# Side-chain replacements in a nanobody against a carbohydrate-binding domain-containing protein

The target is a carbohydrate-binding domain-containing protein from Planctomycetota.

Target sequence: MAKDSQLVDPTILFRFEVRLLRHELKWTSRGLTLPESCRLPSFGALSGGPIFADLRVAWAPEGIGFTVKVAGKRAMPWCRDTRLDESDGVHLWIDTRNSPNIHRATQHCHRFLWLPAGGGPQRERPVARLVPINRARGNPKPIGDKTLQIHAAPKHDGYELSGLIPASAMTGYDPIDQPRMGFFYAVADRELGYQSLTLSDAFPVAEDPSLWGEAALISP

Starting nanobody, numbered sequentially rather than by an antibody scheme: QVQLVESGGSLVQPGGSLRLSCAASGRTFSIGAMGWFRQAPGKEREFVAAIDLRLGMINYADSAKGRFTLSRDNTKNTVYLQMNSLKPDDTAVYYCAAARNTKGLYKPESYDYWGQGTQVTVSS

The two are predicted to dock like this:
Amino acid sequence: MAKDSQLVDPTILFRFEVRLLRHELKWTSRGLTLPESCRLPSFGALSGGPIFADLRVAWAPEGIGFTVKVAGKRAMPWCRDTRLDESDGVHLWIDTRNSPNIHRATQHCHRFLWLPAGGGPQRERPVARLVPINRARGNPKPIGDKTLQIHAAPKHDGYELSGLIPASAMTGYDPIDQPRMGFFYAVADRELGYQSLTLSDAFPVAEDPSLWGEAALISP
Amino acid sequence: QVQLVESGGSLVQPGGSLRLSCAASGRTFSIGAMGWFRQAPGKEREFVAAIDLRLGMINYADSAKGRFTLSRDNTKNTVYLQMNSLKPDDTAVYYCAAARNTKGLYKPESYDYWGQGTQVTVSS
Repeated sequence: MAKDSQLVDPTILFRFEVRLLRHELKWTSRGLTLPESCRLPSFGALSGGPIFADLRVAWAPEGIGFTVKVAGKRAMPWCRDTRLDESDGVHLWIDTRNSPNIHRATQHCHRFLWLPAGGGPQRERPVARLVPINRARGNPKPIGDKTLQIHAAPKHDGYELSGLIPASAMTGYDPIDQPRMGFFYAVADRELGYQSLTLSDAFPVAEDPSLWGEAALISP
Repeated sequence: QVQLVESGGSLVQPGGSLRLSCAASGRTFSIGAMGWFRQAPGKEREFVAAIDLRLGMINYADSAKGRFTLSRDNTKNTVYLQMNSLKPDDTAVYYCAAARNTKGLYKPESYDYWGQGTQVTVSS
């Protein structure tokens, strides 16, 4: 904590903060709708990372919801439910304890993957999964196959995707008493690249929660 | 200005294994991704595997998944391609490539730097 404060160096690592607004998570047969005020930034663009996705995330006592609109594609998304880490889609990392000093994931650290396609015999169905974090010290409680909700809609130049993480899918989710979480996102696309929350410089951000950002759960 | 040097290509029997190495030198801090491609005689250059160095995400061609493993040296600018269960169809010149950004890594035209290639021959 007591570092040389005369260093004016943005590469001195500090946690980026995003605001997740409280919003009703009304899930219908067409998924979820979130207002523009829930849109998240991409600080990865400062190092030349692309911006092709409008990602919106909101919280409620019952869980966390997101929407994404991906545009600028010429090809269909490349998605395989047997190759989740390689597929086009959304990755969300959540630490319900907001532990900035841990370098290996604990039972409170979650990785959710969301694919607009890749499930089923013709790879036509969207896929949502809670997946292990490599080198984790512990893992969250497992969840059932239908616990996460997902809806995908193809578009002429991309896709729209929405997802719902119920509170029961997140070990230690307590947004009223603990309104700050470790948080990171990436939107992966073989054609368009990776859009992500923060700059990553060959650090293992997917495995090391100390490299994630922080989400403040805000009630407007 | 990045230079890539491959090594490890040789003649092997079907079912055998090889480990290819690619060492990057020069302005390596500008590299956001590294990958392997291969080219058999009379065919176009084909994607094998790539790693996004910023996020650590690895992608494989369908023909490589399960048999080939891409890894990196944490302390050096070197990537490795471990190739197991080799088949005659794997015979090709294998090229290491590097890109400044991570867009379209399965396409050869997305890569800014290329090695000279190393020959892998799997005799039947």

Every structure here is predicted, and every judgment about binding is computed from those structures rather than measured.

## L53Y

Replacing Leu53 in the binder's CDR2 with tyrosine is computed to be unfavorable. The leucine makes no consistent contact with the target, yet the variant cannot be placed reliably, so the contacts do not explain the result. The starting nanobody remains the best design so far.

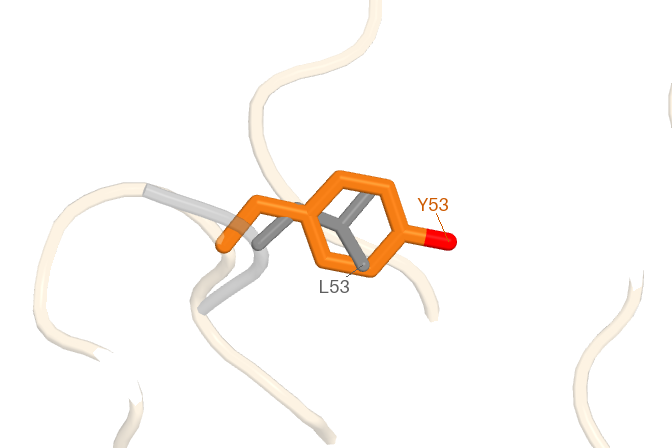
L53Y overlaid on the earlier pose, with the old side chain gray and the new one orange; target residues, blue in close-ups, are too distant to appear. Dashes in these pictures mark polar contacts in a single prediction; some don't hold up in repeat predictions, and the text doesn't count them.

## G104N

With asparagine in place of Gly104 in CDR3, predicted affinity is higher. The glycine forms a backbone-to-backbone hydrogen bond with target Arg190. Asparagine keeps that bond and also rests against target Glu191, so the gain plausibly comes from adding a polar side chain without disturbing the main chain. G104N is carried forward.

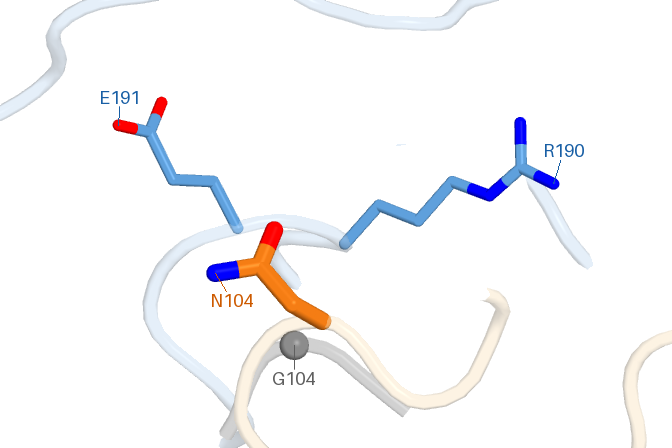
G104N beside target Arg190 and Glu191.

## Y106V

The modelled interface deteriorates sharply when Tyr106 in CDR3 becomes valine. Tyrosine lies against target Arg190, whereas the valine variant has no dependable pose. Aromatic rings make good partners for arginine, and a short, branched side chain probably cannot supply the same surface. Tyr106 stays.

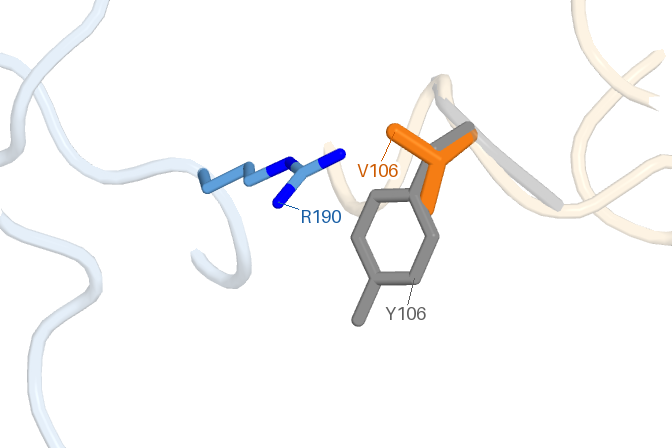
Y106V overlaid on the earlier pose, with target Arg190.

## L55I

Exchanging Leu55 in CDR2 for isoleucine gives much lower predicted affinity. Leucine nestles against target Phe184, Tyr194 and Ser196, but with its isomer the binder's placement becomes uncertain. Isoleucine branches closer to the backbone, which suggests that this largely aromatic patch selects for shape as well as hydrophobicity. Leucine is retained.

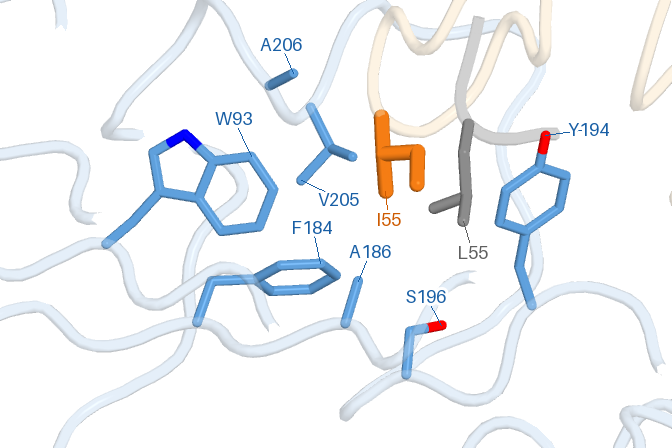
L55I among target residues including Phe184, Tyr194 and Ser196.

## G56N

Asparagine in place of Gly56 in CDR2 is computed to be strongly unfavorable. The glycine only grazes target Phe203, and the variant yields no trustworthy arrangement of the complex. The loop may need glycine's backbone freedom or lack room for a side chain, though so slight a contact cannot settle the matter. Gly56 is kept.

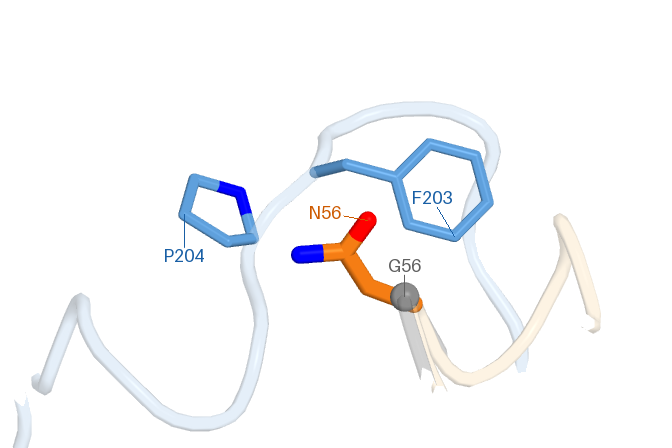
G56N overlaid on the earlier pose, near target Phe203 and Pro204.

## Y106M

When methionine replaces Tyr106 in CDR3, predicted affinity is far lower. The tyrosine's packing against target Arg190 again gives way to an uncertain pose. Methionine is longer and more flexible than valine, so reach alone seems insufficient, and the ring or its hydroxyl may be what matters. The replacement is dropped.

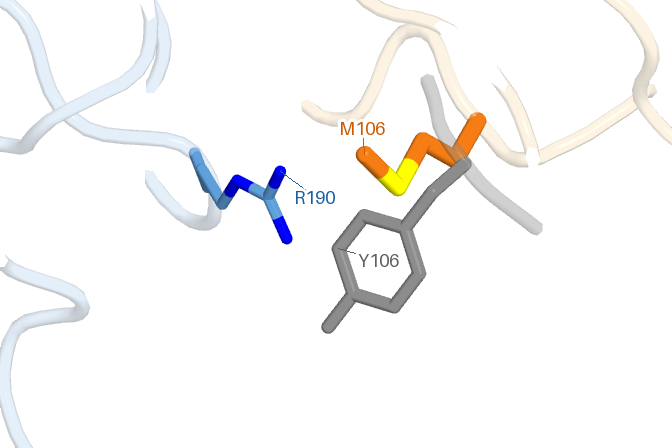
Y106M beside target Arg190.

## R54T and T102S

This variant changes Arg54 in CDR2 to threonine and Thr102 in CDR3 to serine, and the modelled interface improves. Both side chains shrink but keep their partners: position 54 touches target Leu199, and position 102 touches target Tyr194. These contacts do not explain the gain, and the comparison cannot assign it to either replacement. Both enter the best design so far.

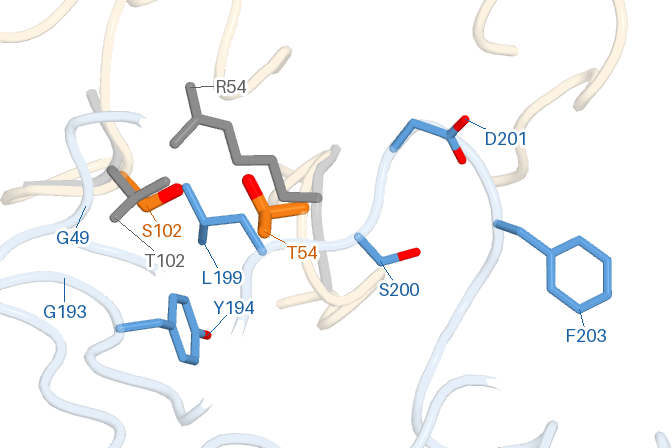
R54T and T102S with nearby target residues, including Tyr194, Leu199 and Ser200.

## M57F

Phenylalanine in place of Met57 in CDR2 is computed to be favorable. Methionine sits against target Trp93 and Tyr194; phenylalanine meets both and also reaches target His91 and Ala186. A flat, rigid ring probably fills this aromatic hollow better than a flexible chain does. M57F is adopted.

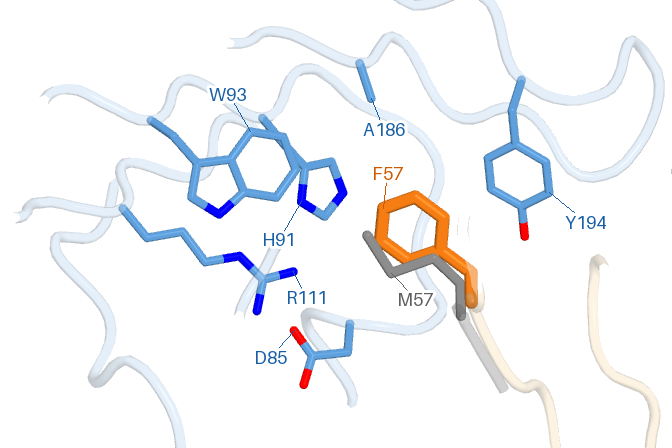
M57F among target residues including His91, Trp93, Ala186 and Tyr194.

## T28Y and T54W

Tyrosine replaces Thr28 in CDR1 while tryptophan replaces Thr54 in CDR2, and predicted affinity is much lower. Position 28 has no persistent target contact before or after. At position 54, packing against target Leu199 is exchanged for glancing contact with target Ala202 and Phe203, and the binder shifts on the target. The bulky indole may drive that movement, but neither replacement is tested alone. Both are discarded.

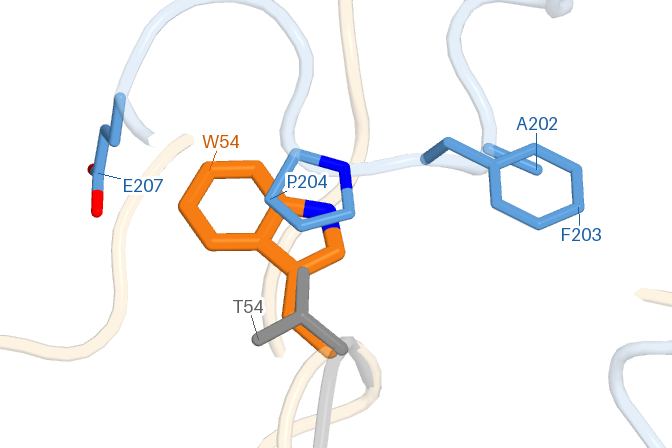
T54W with the earlier binder overlaid on the new pose, near target Ala202, Phe203, Pro204 and Glu207.

## I58R

Changing Ile58 in CDR2 to arginine makes the modelled interface deteriorate. Either residue merely brushes target Glu86, and no salt bridge appears despite the opposite charges. A nearby acid therefore does not guarantee that a basic residue helps. The contacts leave the loss unexplained, and Ile58 stays.

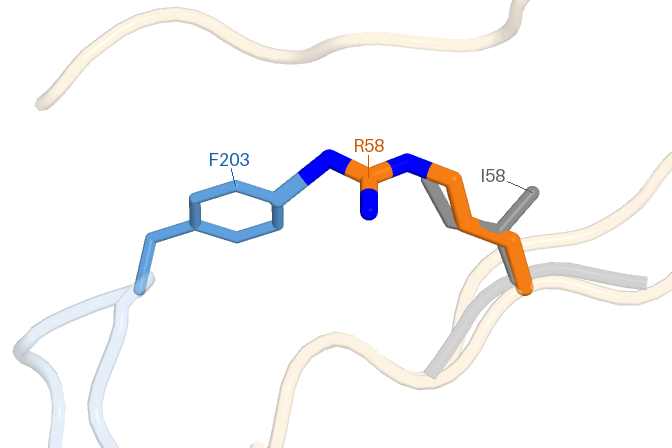
I58R near target Phe203.

## N104I and Y106S

Two CDR3 replacements, Asn104 to isoleucine and Tyr106 to serine, are together computed to be highly unfavorable. Beforehand, Asn104 bonds to the backbone of target Arg190 and touches target Glu191, while Tyr106 leans on the same arginine. Afterward, no reliable pose emerges. The result agrees with the earlier losses of Tyr106, but it says little about isoleucine at position 104 by itself. Neither is kept.

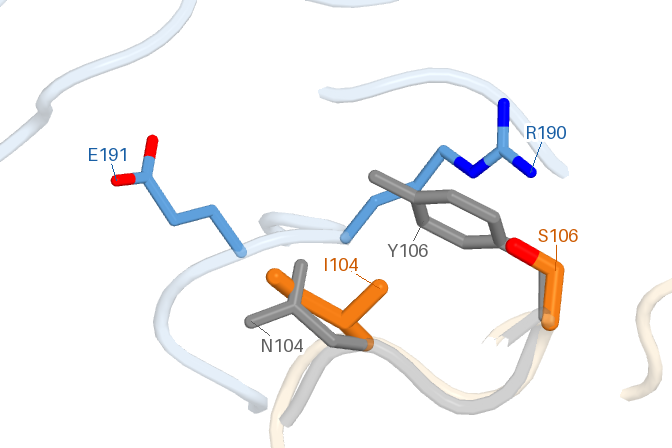
N104I and Y106S overlaid on the earlier pose, with target Arg190 and Glu191.

## N59Y

Predicted affinity is far lower with tyrosine in place of Asn59 in CDR2. Like asparagine, the tyrosine touches target Glu86 and hydrogen-bonds to target Tyr194, and it adds packing against the latter. Elsewhere, however, binder Leu55 loses target Ser196 and binder Phe57 loses target Ala186. The larger residue may unseat its neighbors, so that a local gain comes at the expense of the loop. Asn59 remains.

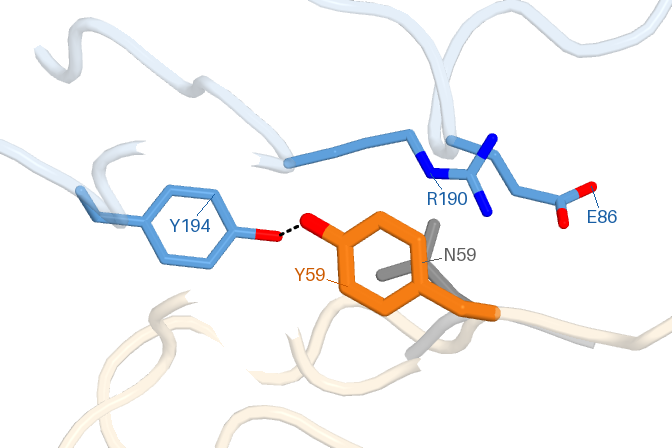
N59Y with target Glu86, Arg190 and Tyr194.

## T54R

On returning Thr54 in CDR2 to arginine, the modelled interface improves. Both residues lie against target Leu199, so the contacts offer no clear reason, although arginine's long, flexible chain might adapt better to the surface. Threonine arrived as half of a favorable pair, which shows why such replacements are worth revisiting singly. Arg54 joins Phe57, Ser102 and Asn104 in the best design so far.

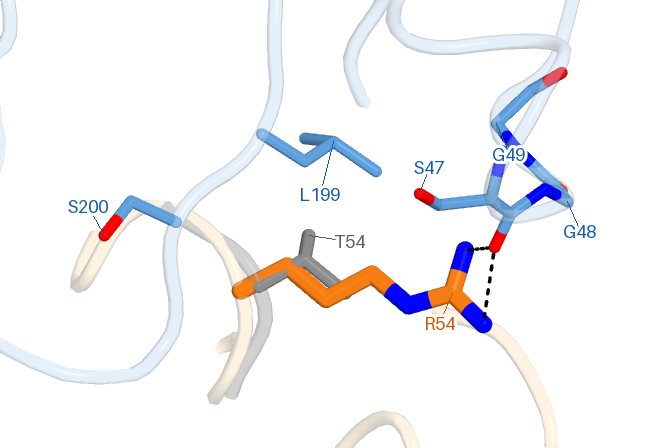
T54R near target Ser47, Gly48, Gly49, Leu199 and Ser200.

## R54I

Isoleucine in place of Arg54 in CDR2 is computed to be very unfavorable. Contact with target Leu199 persists, so it does not account for the difference. Isoleucine and threonine both branch near the backbone, which may fit poorly here, and isoleucine also lacks a polar group. Arginine is retained.

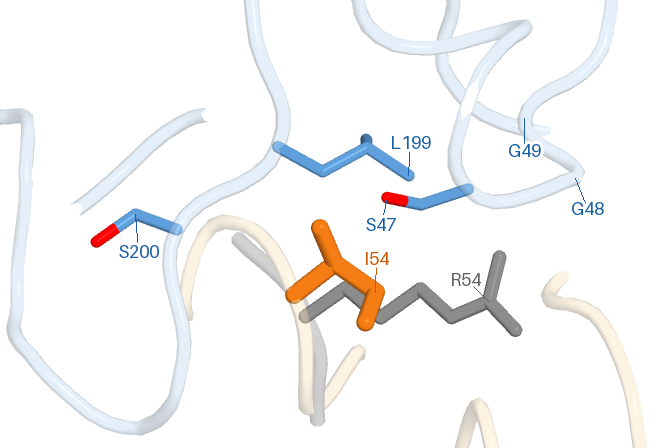
R54I near target Ser47, Gly48, Gly49, Leu199 and Ser200.

## L55Y

With Leu55 in CDR2 changed to tyrosine, the modelled interface deteriorates markedly. Tyrosine keeps leucine's contacts with target Phe184, Tyr194, Ser196 and Leu199, and adds hydrogen bonds to target Ser196 and the backbone of target Thr198. Those contacts alone would suggest a gain. Crowding, or the cost of burying a hydroxyl, may outweigh the new bonds. Leu55 stays.

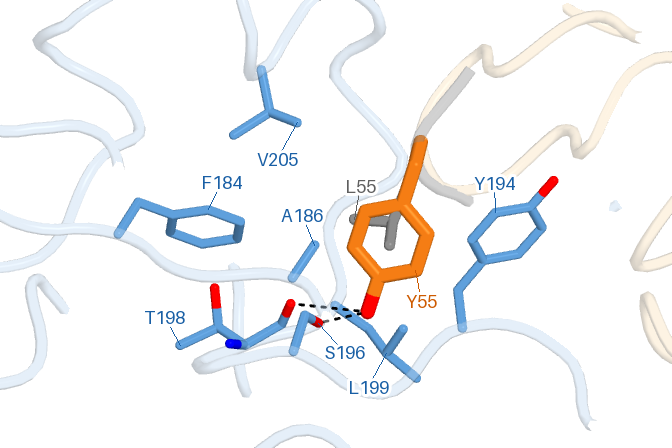
L55Y among target residues including Phe184, Tyr194, Ser196, Thr198 and Leu199.

## The final design: M57F, T102S and G104N

The best design overall carries M57F, T102S and G104N, with its original Arg54 restored. Its predicted affinity is much higher than that of the starting nanobody, and its interface is modelled with confidence.

Final sequence: QVQLVESGGSLVQPGGSLRLSCAASGRTFSIGAMGWFRQAPGKEREFVAAIDLRLGFINYADSAKGRFTLSRDNTKNTVYLQMNSLKPDDTAVYYCAAARNSKNLYKPESYDYWGQGTQVTVSS

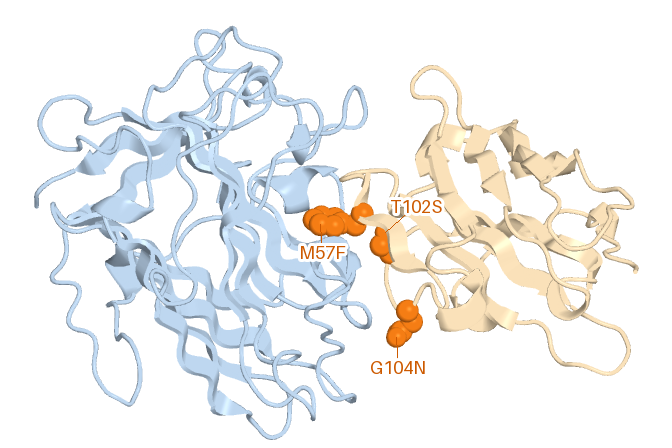
The whole final complex, with the target pale blue, the binder pale orange and the side chains changed by M57F, T102S and G104N as orange spheres.

## What this target wants from a binder

The predictions favor a binder that surrounds target Tyr194, here using Asp52, Leu55, Phe57, Asn59 and Ser102. In CDR2, they prefer leucine at 55 against target Phe184, an aromatic ring at 57 beside target His91 and Ala186, and a compact hydrogen-bonding residue at 59. Arginine is the preferred residue among those tried at 54, next to target Leu199.

In CDR3, they favor asparagine at 104, which in the final model hydrogen-bonds to the backbones of target Arg190 and Glu191, and tyrosine at 106 against that arginine. Binder Lys103 rests on target Leu192. In the framework, Asp62 and Lys65 form salt bridges with target Arg83 and Glu86, respectively, and the backbone of binder Tyr60 bonds to both. No variant tests Lys103 or these framework positions.

The predictions disfavor removing Tyr106, placing isoleucine at 54 or 55, placing tyrosine at 53, 55 or 59, and introducing asparagine at 56 or arginine at 58. They appear to reward a side chain that fits without disturbing its neighbors over one that simply makes more contacts.